Interviewer: The target is the Bacteriophage T5 Orf172 DNA-binding domain-containing protein from Favolaschia claudopus.

Target sequence: MSPQCAARLLARVARQLPRHQSTRYSTTYTLGRVYNALAARPSRSDRPGLVYWLRMQHRSGLVEWKAGRTDNMQRRLRQWRRQCPGCRITVVDKVRTRYAKKLERCLHLCLKTSDAWKVPSACEACRVLHREKFEVGRFGGITKALNVTRLLRDIVDM

Starting minibinder: MDEFFLFLAILLAHAVKEKGKRNGISKKEVKKKLKKAIKSFKKTFGDDFGDFLENVLDDLEEDDQ

Here is the predicted structure of the unmutated complex.
Amino acid sequence: MSPQCAARLLARVARQLPRHQSTRYSTTYTLGRVYNALAARPSRSDRPGLVYWLRMQHRSGLVEWKAGRTDNMQRRLRQWRRQCPGCRITVVDKVRTRYAKKLERCLHLCLKTSDAWKVPSACEACRVLHREKFEVGRFGGITKALNVTRLLRDIVDM
Amino acid sequence: MDEFFLFLAILLAHAVKEKGKRNGISKKEVKKKLKKAIKSFKKTFGDDFGDFLENVLDDLEEDDQ
């Protein structure tokens, strides 16, 4: 299906929903981007790997969630712990996929579309500007984020 | 927020159908994967959500005919 077909599909459904015209328009436009990423062929450089979720608990009590990709979870976790030594970092899920770049991209687009994307800010522990931080409460909680990740994997791996 | 997940679910179901066609996956296997996705949405977001999704997908399939 072309990007235009995806947009028409979402517009048909949006007409059946309660009024929030500006929100509805923004949602259908940005979800079209998620569909395009799912429909696109994987990059030639895409490889099997893991898409993971981290819980990062700072000394202040702040909890932040990260989603990324790796071909080696232990190596990636060592990199994170070296980057932010003052955080307690837990791997809450790791999802194997045939196309790690594609799955990560699709997941990030879903989170961005749902306003679960945090503006980059200096890390409390290391003071480095971290990208790919997520407010999973805006996505309906971590359980929904984990379930959506696995749904996306099932489609990406088709 | 329910609106977002509804649109996402419809989009994912449509992607299953289109990837099945593009990749030569049998209609039987596509139907199985679609049922799995709908079942997962019901478990995640509730039965009423899943039932509404099934109705929307049926309407879209008829329009494609």

Designer: All structures and binding effects here are computer predictions, with none measured in a laboratory.

Interviewer: What does Leu11Phe do in the binder's first helix?

Designer: Predicted binding is weaker. Leu11 rests against the target's Leu31 and Tyr35, and with phenylalanine the model cannot place the binder reliably. The rigid ring may be too bulky there.

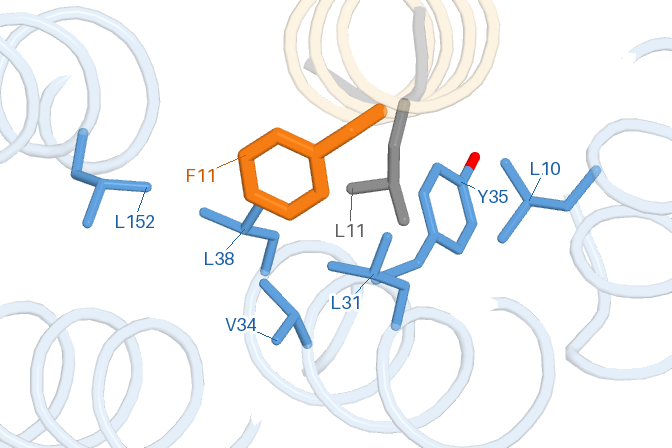
Leu11Phe laid onto the earlier pose near target Leu31 and Tyr35, with the old side chain gray, the new one orange and target residues blue. The close-ups each come from a single predicted structure, whose polar contacts are dashed; the text goes by what most predictions agree on, which may be fewer bonds.

Interviewer: How about Lys19Tyr, Arg22Ala and Asp63His together?

Designer: The modelled interface deteriorates sharply. Lys19 hydrogen-bonds to the target backbone at Ile155 and Val156, Arg22 does so at Ala39, and Asp63, in the third helix, forms a salt bridge with target Arg12. The variant has no dependable pose. Losing these polar links could explain that, though no single substitution can be blamed.

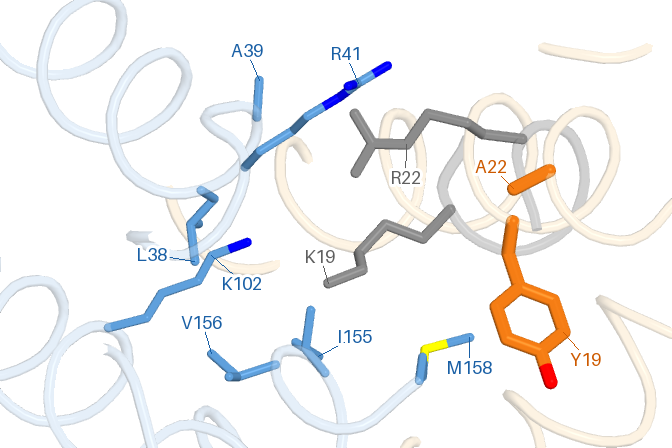
Lys19Tyr and Arg22Ala with target Ala39, Ile155 and Val156.

Interviewer: And Leu8Val, in the first helix?

Designer: It is expected to reduce affinity. Leu8 touches target Cys110, and with valine the binder's placement becomes uncertain. Valine is shorter and less suited to helices, and either could matter.

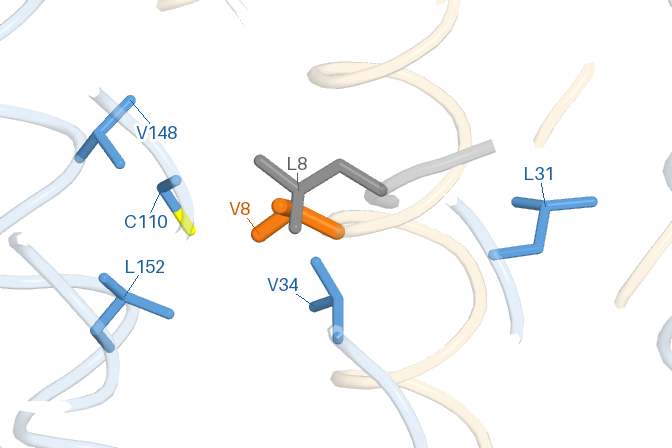
Leu8Val with target Cys110 and Val148.

Interviewer: What happens with Lys33Arg, in the second helix?

Designer: The modelled interface improves, making this the best design so far. Both side chains lie against target Met158. Arginine's flat end might cover methionine better, but the contacts alone don't explain the gain.

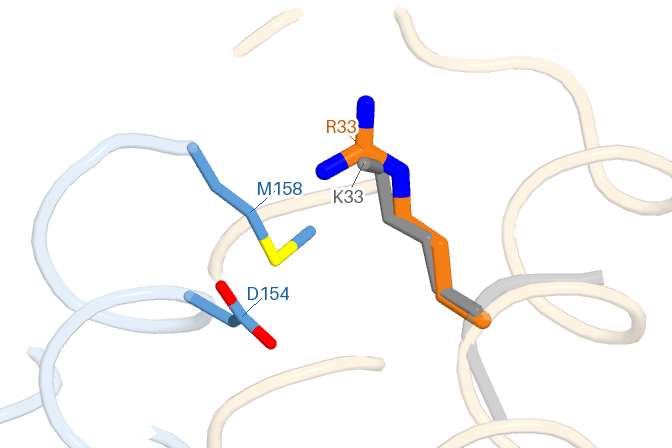
Lys33Arg with target Asp154 and Met158.

Interviewer: The next round combines Ile10Val, Glu18Gly and Leu60Ile.

Designer: Predicted binding is much weaker. Binder Ile10 meets target Leu9 and Val13, binder Leu60 also meets Leu9, and Glu18 only grazes target Tyr35. No convincing pose remains. Altered packing around Leu9 or a first helix loosened by glycine may be responsible.

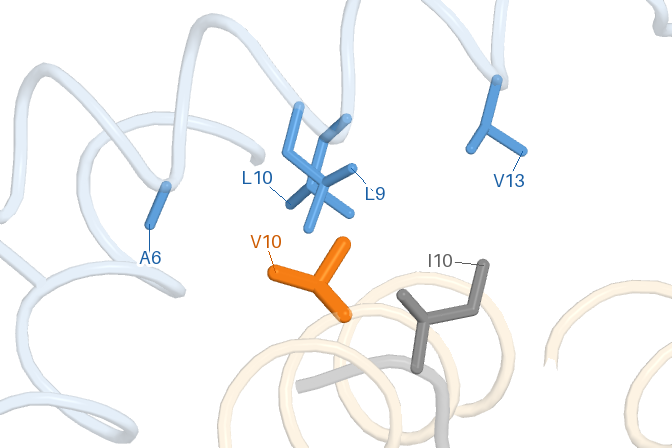
Ile10Val laid onto the earlier pose, near target Leu9 and Val13.

Interviewer: What about Val16Ile, in the first helix?

Designer: This is expected to enhance affinity, and it joins Arg33 in the best design so far. Isoleucine keeps valine's target partners, Ile155 and Met158. Its extra carbon probably fills that hydrophobic patch more snugly.

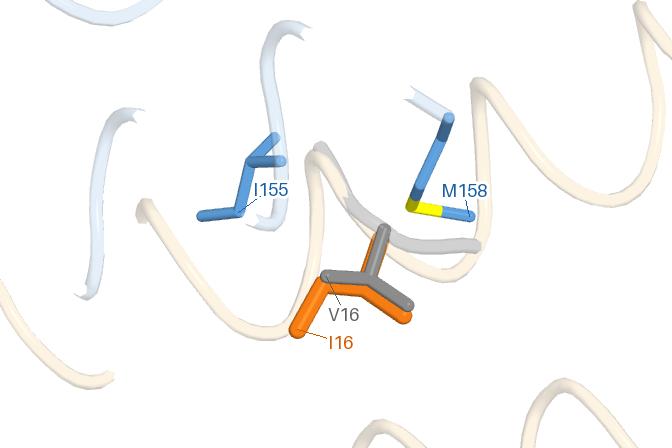
Val16Ile with target Ile155 and Met158.

Interviewer: And Asp63Glu by itself?

Designer: Predicted binding is essentially unchanged, so Asp63 stays. In the best design so far, aspartate has no consistent target partner, while the longer glutamate forms a salt bridge with target Arg12. That pairing seems to add little, perhaps because water competes for the charges.

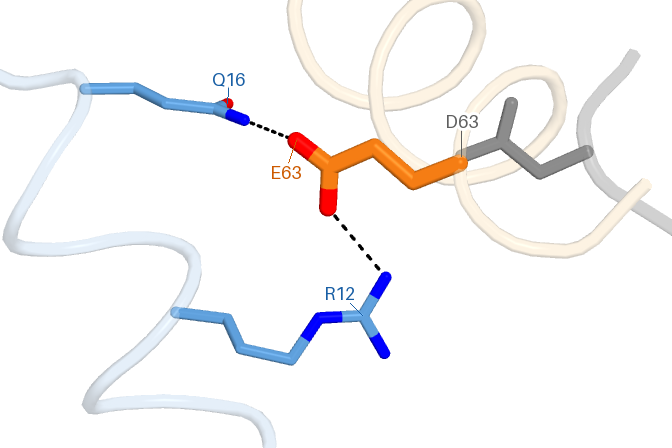
Asp63Glu near target Arg12 and Gln16, with the old binder laid onto the new pose.

Interviewer: How do Leu11Asn, Arg33Lys and Phe41Tyr fare?

Designer: Together they should greatly reduce predicted affinity. Leu11 sits among target Leu10, Leu31 and Tyr35, Arg33 against target Met158, and Phe41, in the second helix, against target Leu151. The variant finds no reliable placement. It undoes an earlier gain and puts polar groups at hydrophobic contacts, and all of that may contribute.

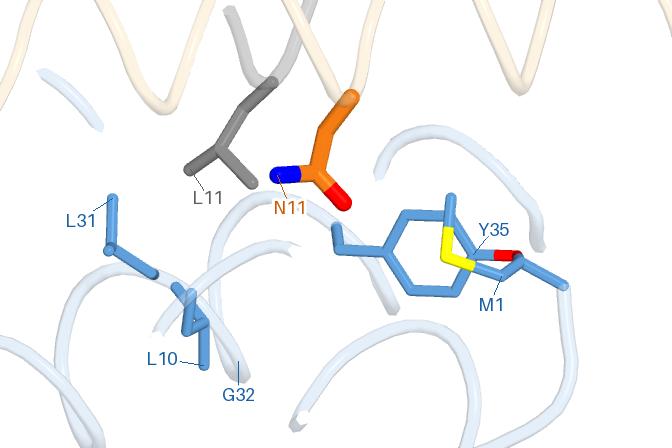
Leu11Asn with target Leu10, Leu31 and Tyr35.

Interviewer: What of Leu11Glu, Ala15His and Glu18Val, all in the first helix?

Designer: The modelled interface deteriorates severely. All three original residues touch target Tyr35, Glu18 only faintly, and the variant's pose is unresolved. Burying a charge at position 11 is plausibly costly, and histidine may crowd alanine's space, but their effects can't be separated.

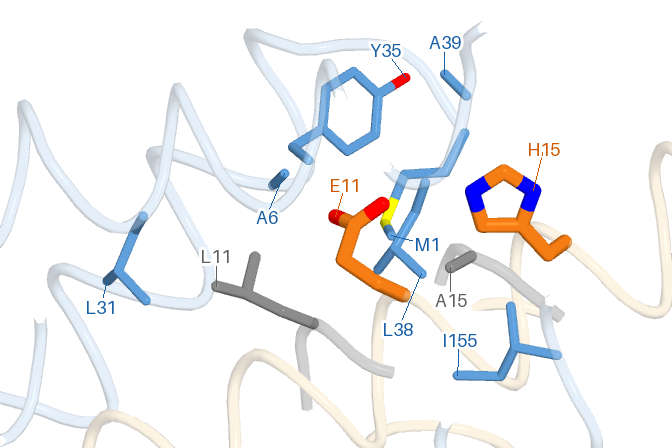
Leu11Glu and Ala15His with target Leu31, Tyr35 and Leu38.

Interviewer: Next come Glu3Pro, Leu12Phe and Ala37Met.

Designer: Predicted binding is stronger, and all three enter the best design so far. Glu3 has no stable contact at this stage, whereas proline, tolerated near a helix's start, touches target Leu17. Leu12 meets only target Ile155, while phenylalanine also reaches Leu38, Leu151 and Leu152. In the second helix, methionine settles against target Leu151, which alanine hardly reaches. Wider hydrophobic coverage is the likely reason, with credit going to the set.

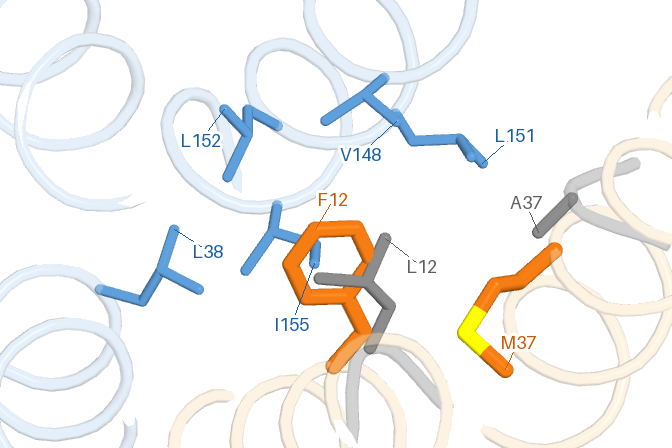
Leu12Phe and Ala37Met with target Leu38, Leu151, Leu152 and Ile155.

Interviewer: What does Asn23Leu do, late in the first helix?

Designer: The modelled interface holds about level, and Asn23 is retained. A hydrogen bond to the backbone of target Met158 gives way to nonpolar contact with the same residue, apparently an even trade.

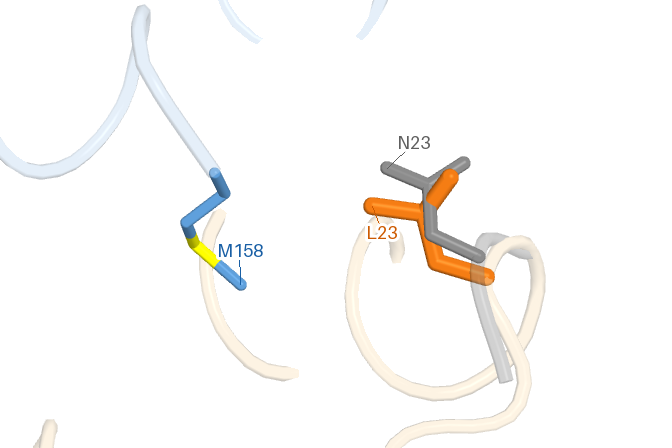
Asn23Leu with target Met158.

Interviewer: And Gly20Phe, a turn earlier?

Designer: A large reduction in affinity is expected. Gly20 just brushes target Met158, and with phenylalanine the model settles on no trustworthy pose. There may be no room for a ring, against either the target or the binder's own neighboring residues.

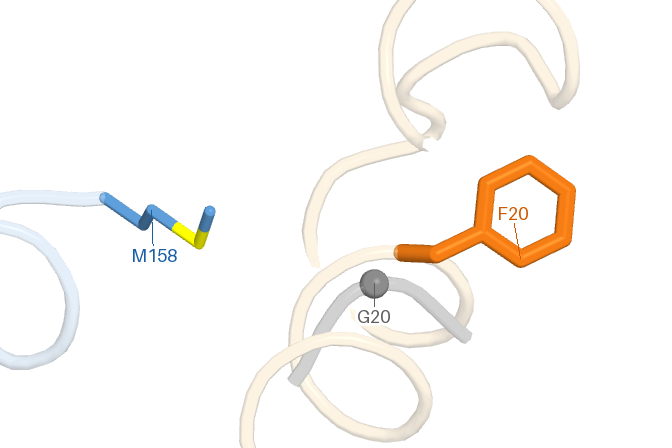
Gly20Phe with target Met158.

Interviewer: How about Pro3Asn, His14Met and Ile16Arg?

Designer: Predicted binding is far weaker. Pro3 contacts target Leu17, His14 target Leu9 and Tyr35, and Ile16 target Ile155 and Met158. The variant's placement is uncertain. Charged arginine in a hydrophobic patch is a reasonable suspect, though it isn't tested alone.

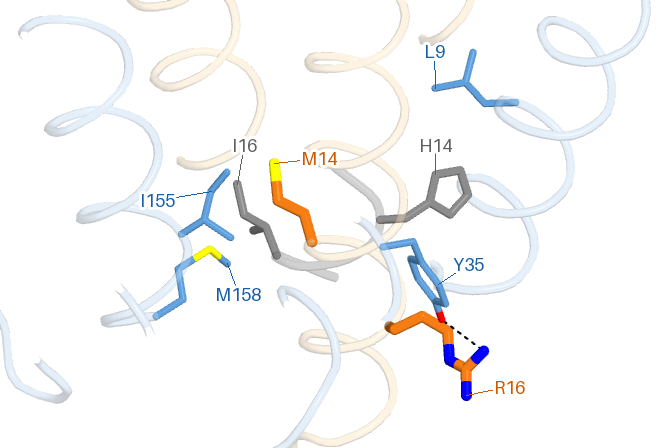
His14Met and Ile16Arg with target Leu9, Tyr35, Ile155 and Met158.

Interviewer: What about Ile25Met, in the loop after the first helix?

Designer: Expected affinity hardly moves, so Ile25 remains. Either residue leans on target Met158, suggesting that this spot accepts different hydrophobic shapes.

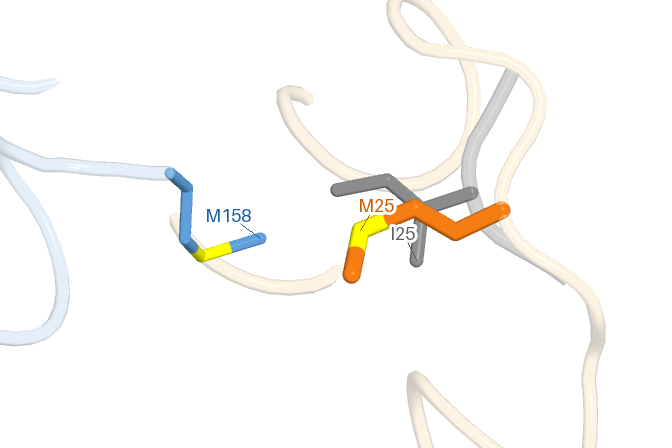
Ile25Met with target Met158.

Interviewer: And Phe4His, early in the first helix?

Designer: Predicted binding is about the same, and Phe4 stays. Phenylalanine touches target Leu31, Thr113, Ser114 and Phe139. Histidine keeps only Ser114, but hydrogen-bonds to it. Meanwhile binder Phe12 loses target Leu151 and gains Cys110 and Val148. These gains may offset the lost packing.

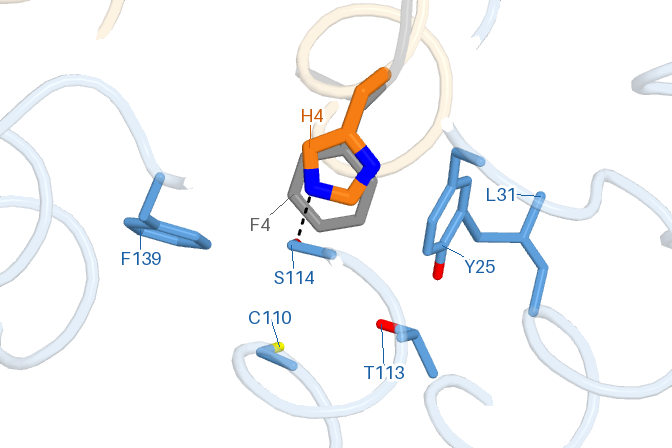
Phe4His with target Leu31, Thr113, Ser114 and Phe139.

Interviewer: What does Phe7Leu do, further along that helix?

Designer: The modelled interface is comparable, so Phe7 is kept. Leucine holds on to target Leu10, Val13 and Leu31 but gives up Ala14, Leu17, Thr23 and Thr28. Binder Val56 also loses target Val13. The contacts don't explain why this costs so little, though the retained ones may matter most.

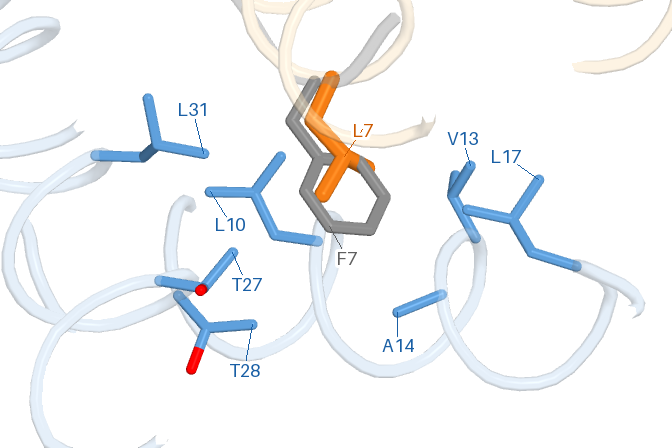
Phe7Leu with target Leu10, Val13, Leu17 and Leu31.

Interviewer: Which design is best overall?

Designer: The one carrying Glu3Pro, Leu12Phe, Val16Ile, Lys33Arg and Ala37Met. Its predicted binding is much stronger than the starting design's, and its interface is modelled with confidence.

Its sequence: MDPFFLFLAILFAHAIKEKGKRNGISKKEVKKRLKKMIKSFKKTFGDDFGDFLENVLDDLEEDDQ

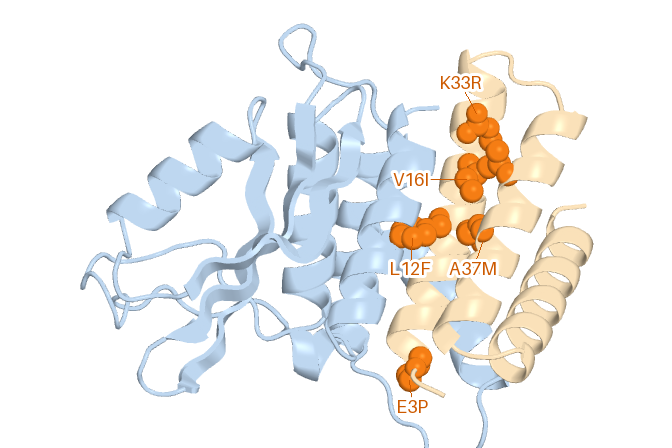
The final complex, with the target pale blue, the binder pale orange and side chains that differ from the start as orange spheres.

Interviewer: So what does this target want from a binder?

Designer: The predictions favor a closely fitted hydrophobic face on the first helix. That means leucine at binder positions 8 and 11, facing target Cys110, Leu31 and Tyr35, isoleucine at 16 against target Ile155 and Met158, and phenylalanine or leucine at 7. Phe12 and Met37, favored as a set with Pro3, extend coverage around target Leu151. Arginine is preferred to lysine at 33, beside target Met158.

Binder Lys19 and Arg22 supply hydrogen bonds to the target backbone and look worth keeping, although they are only changed in combination. Positions 4, 23, 25 and 63 tolerate the alternatives tried. The predictions argue against bulky rings at 11 and 20 and against valine at 8. Less certainly, since the evidence comes from combined substitutions, they disfavor polar or charged side chains at 11 and 16.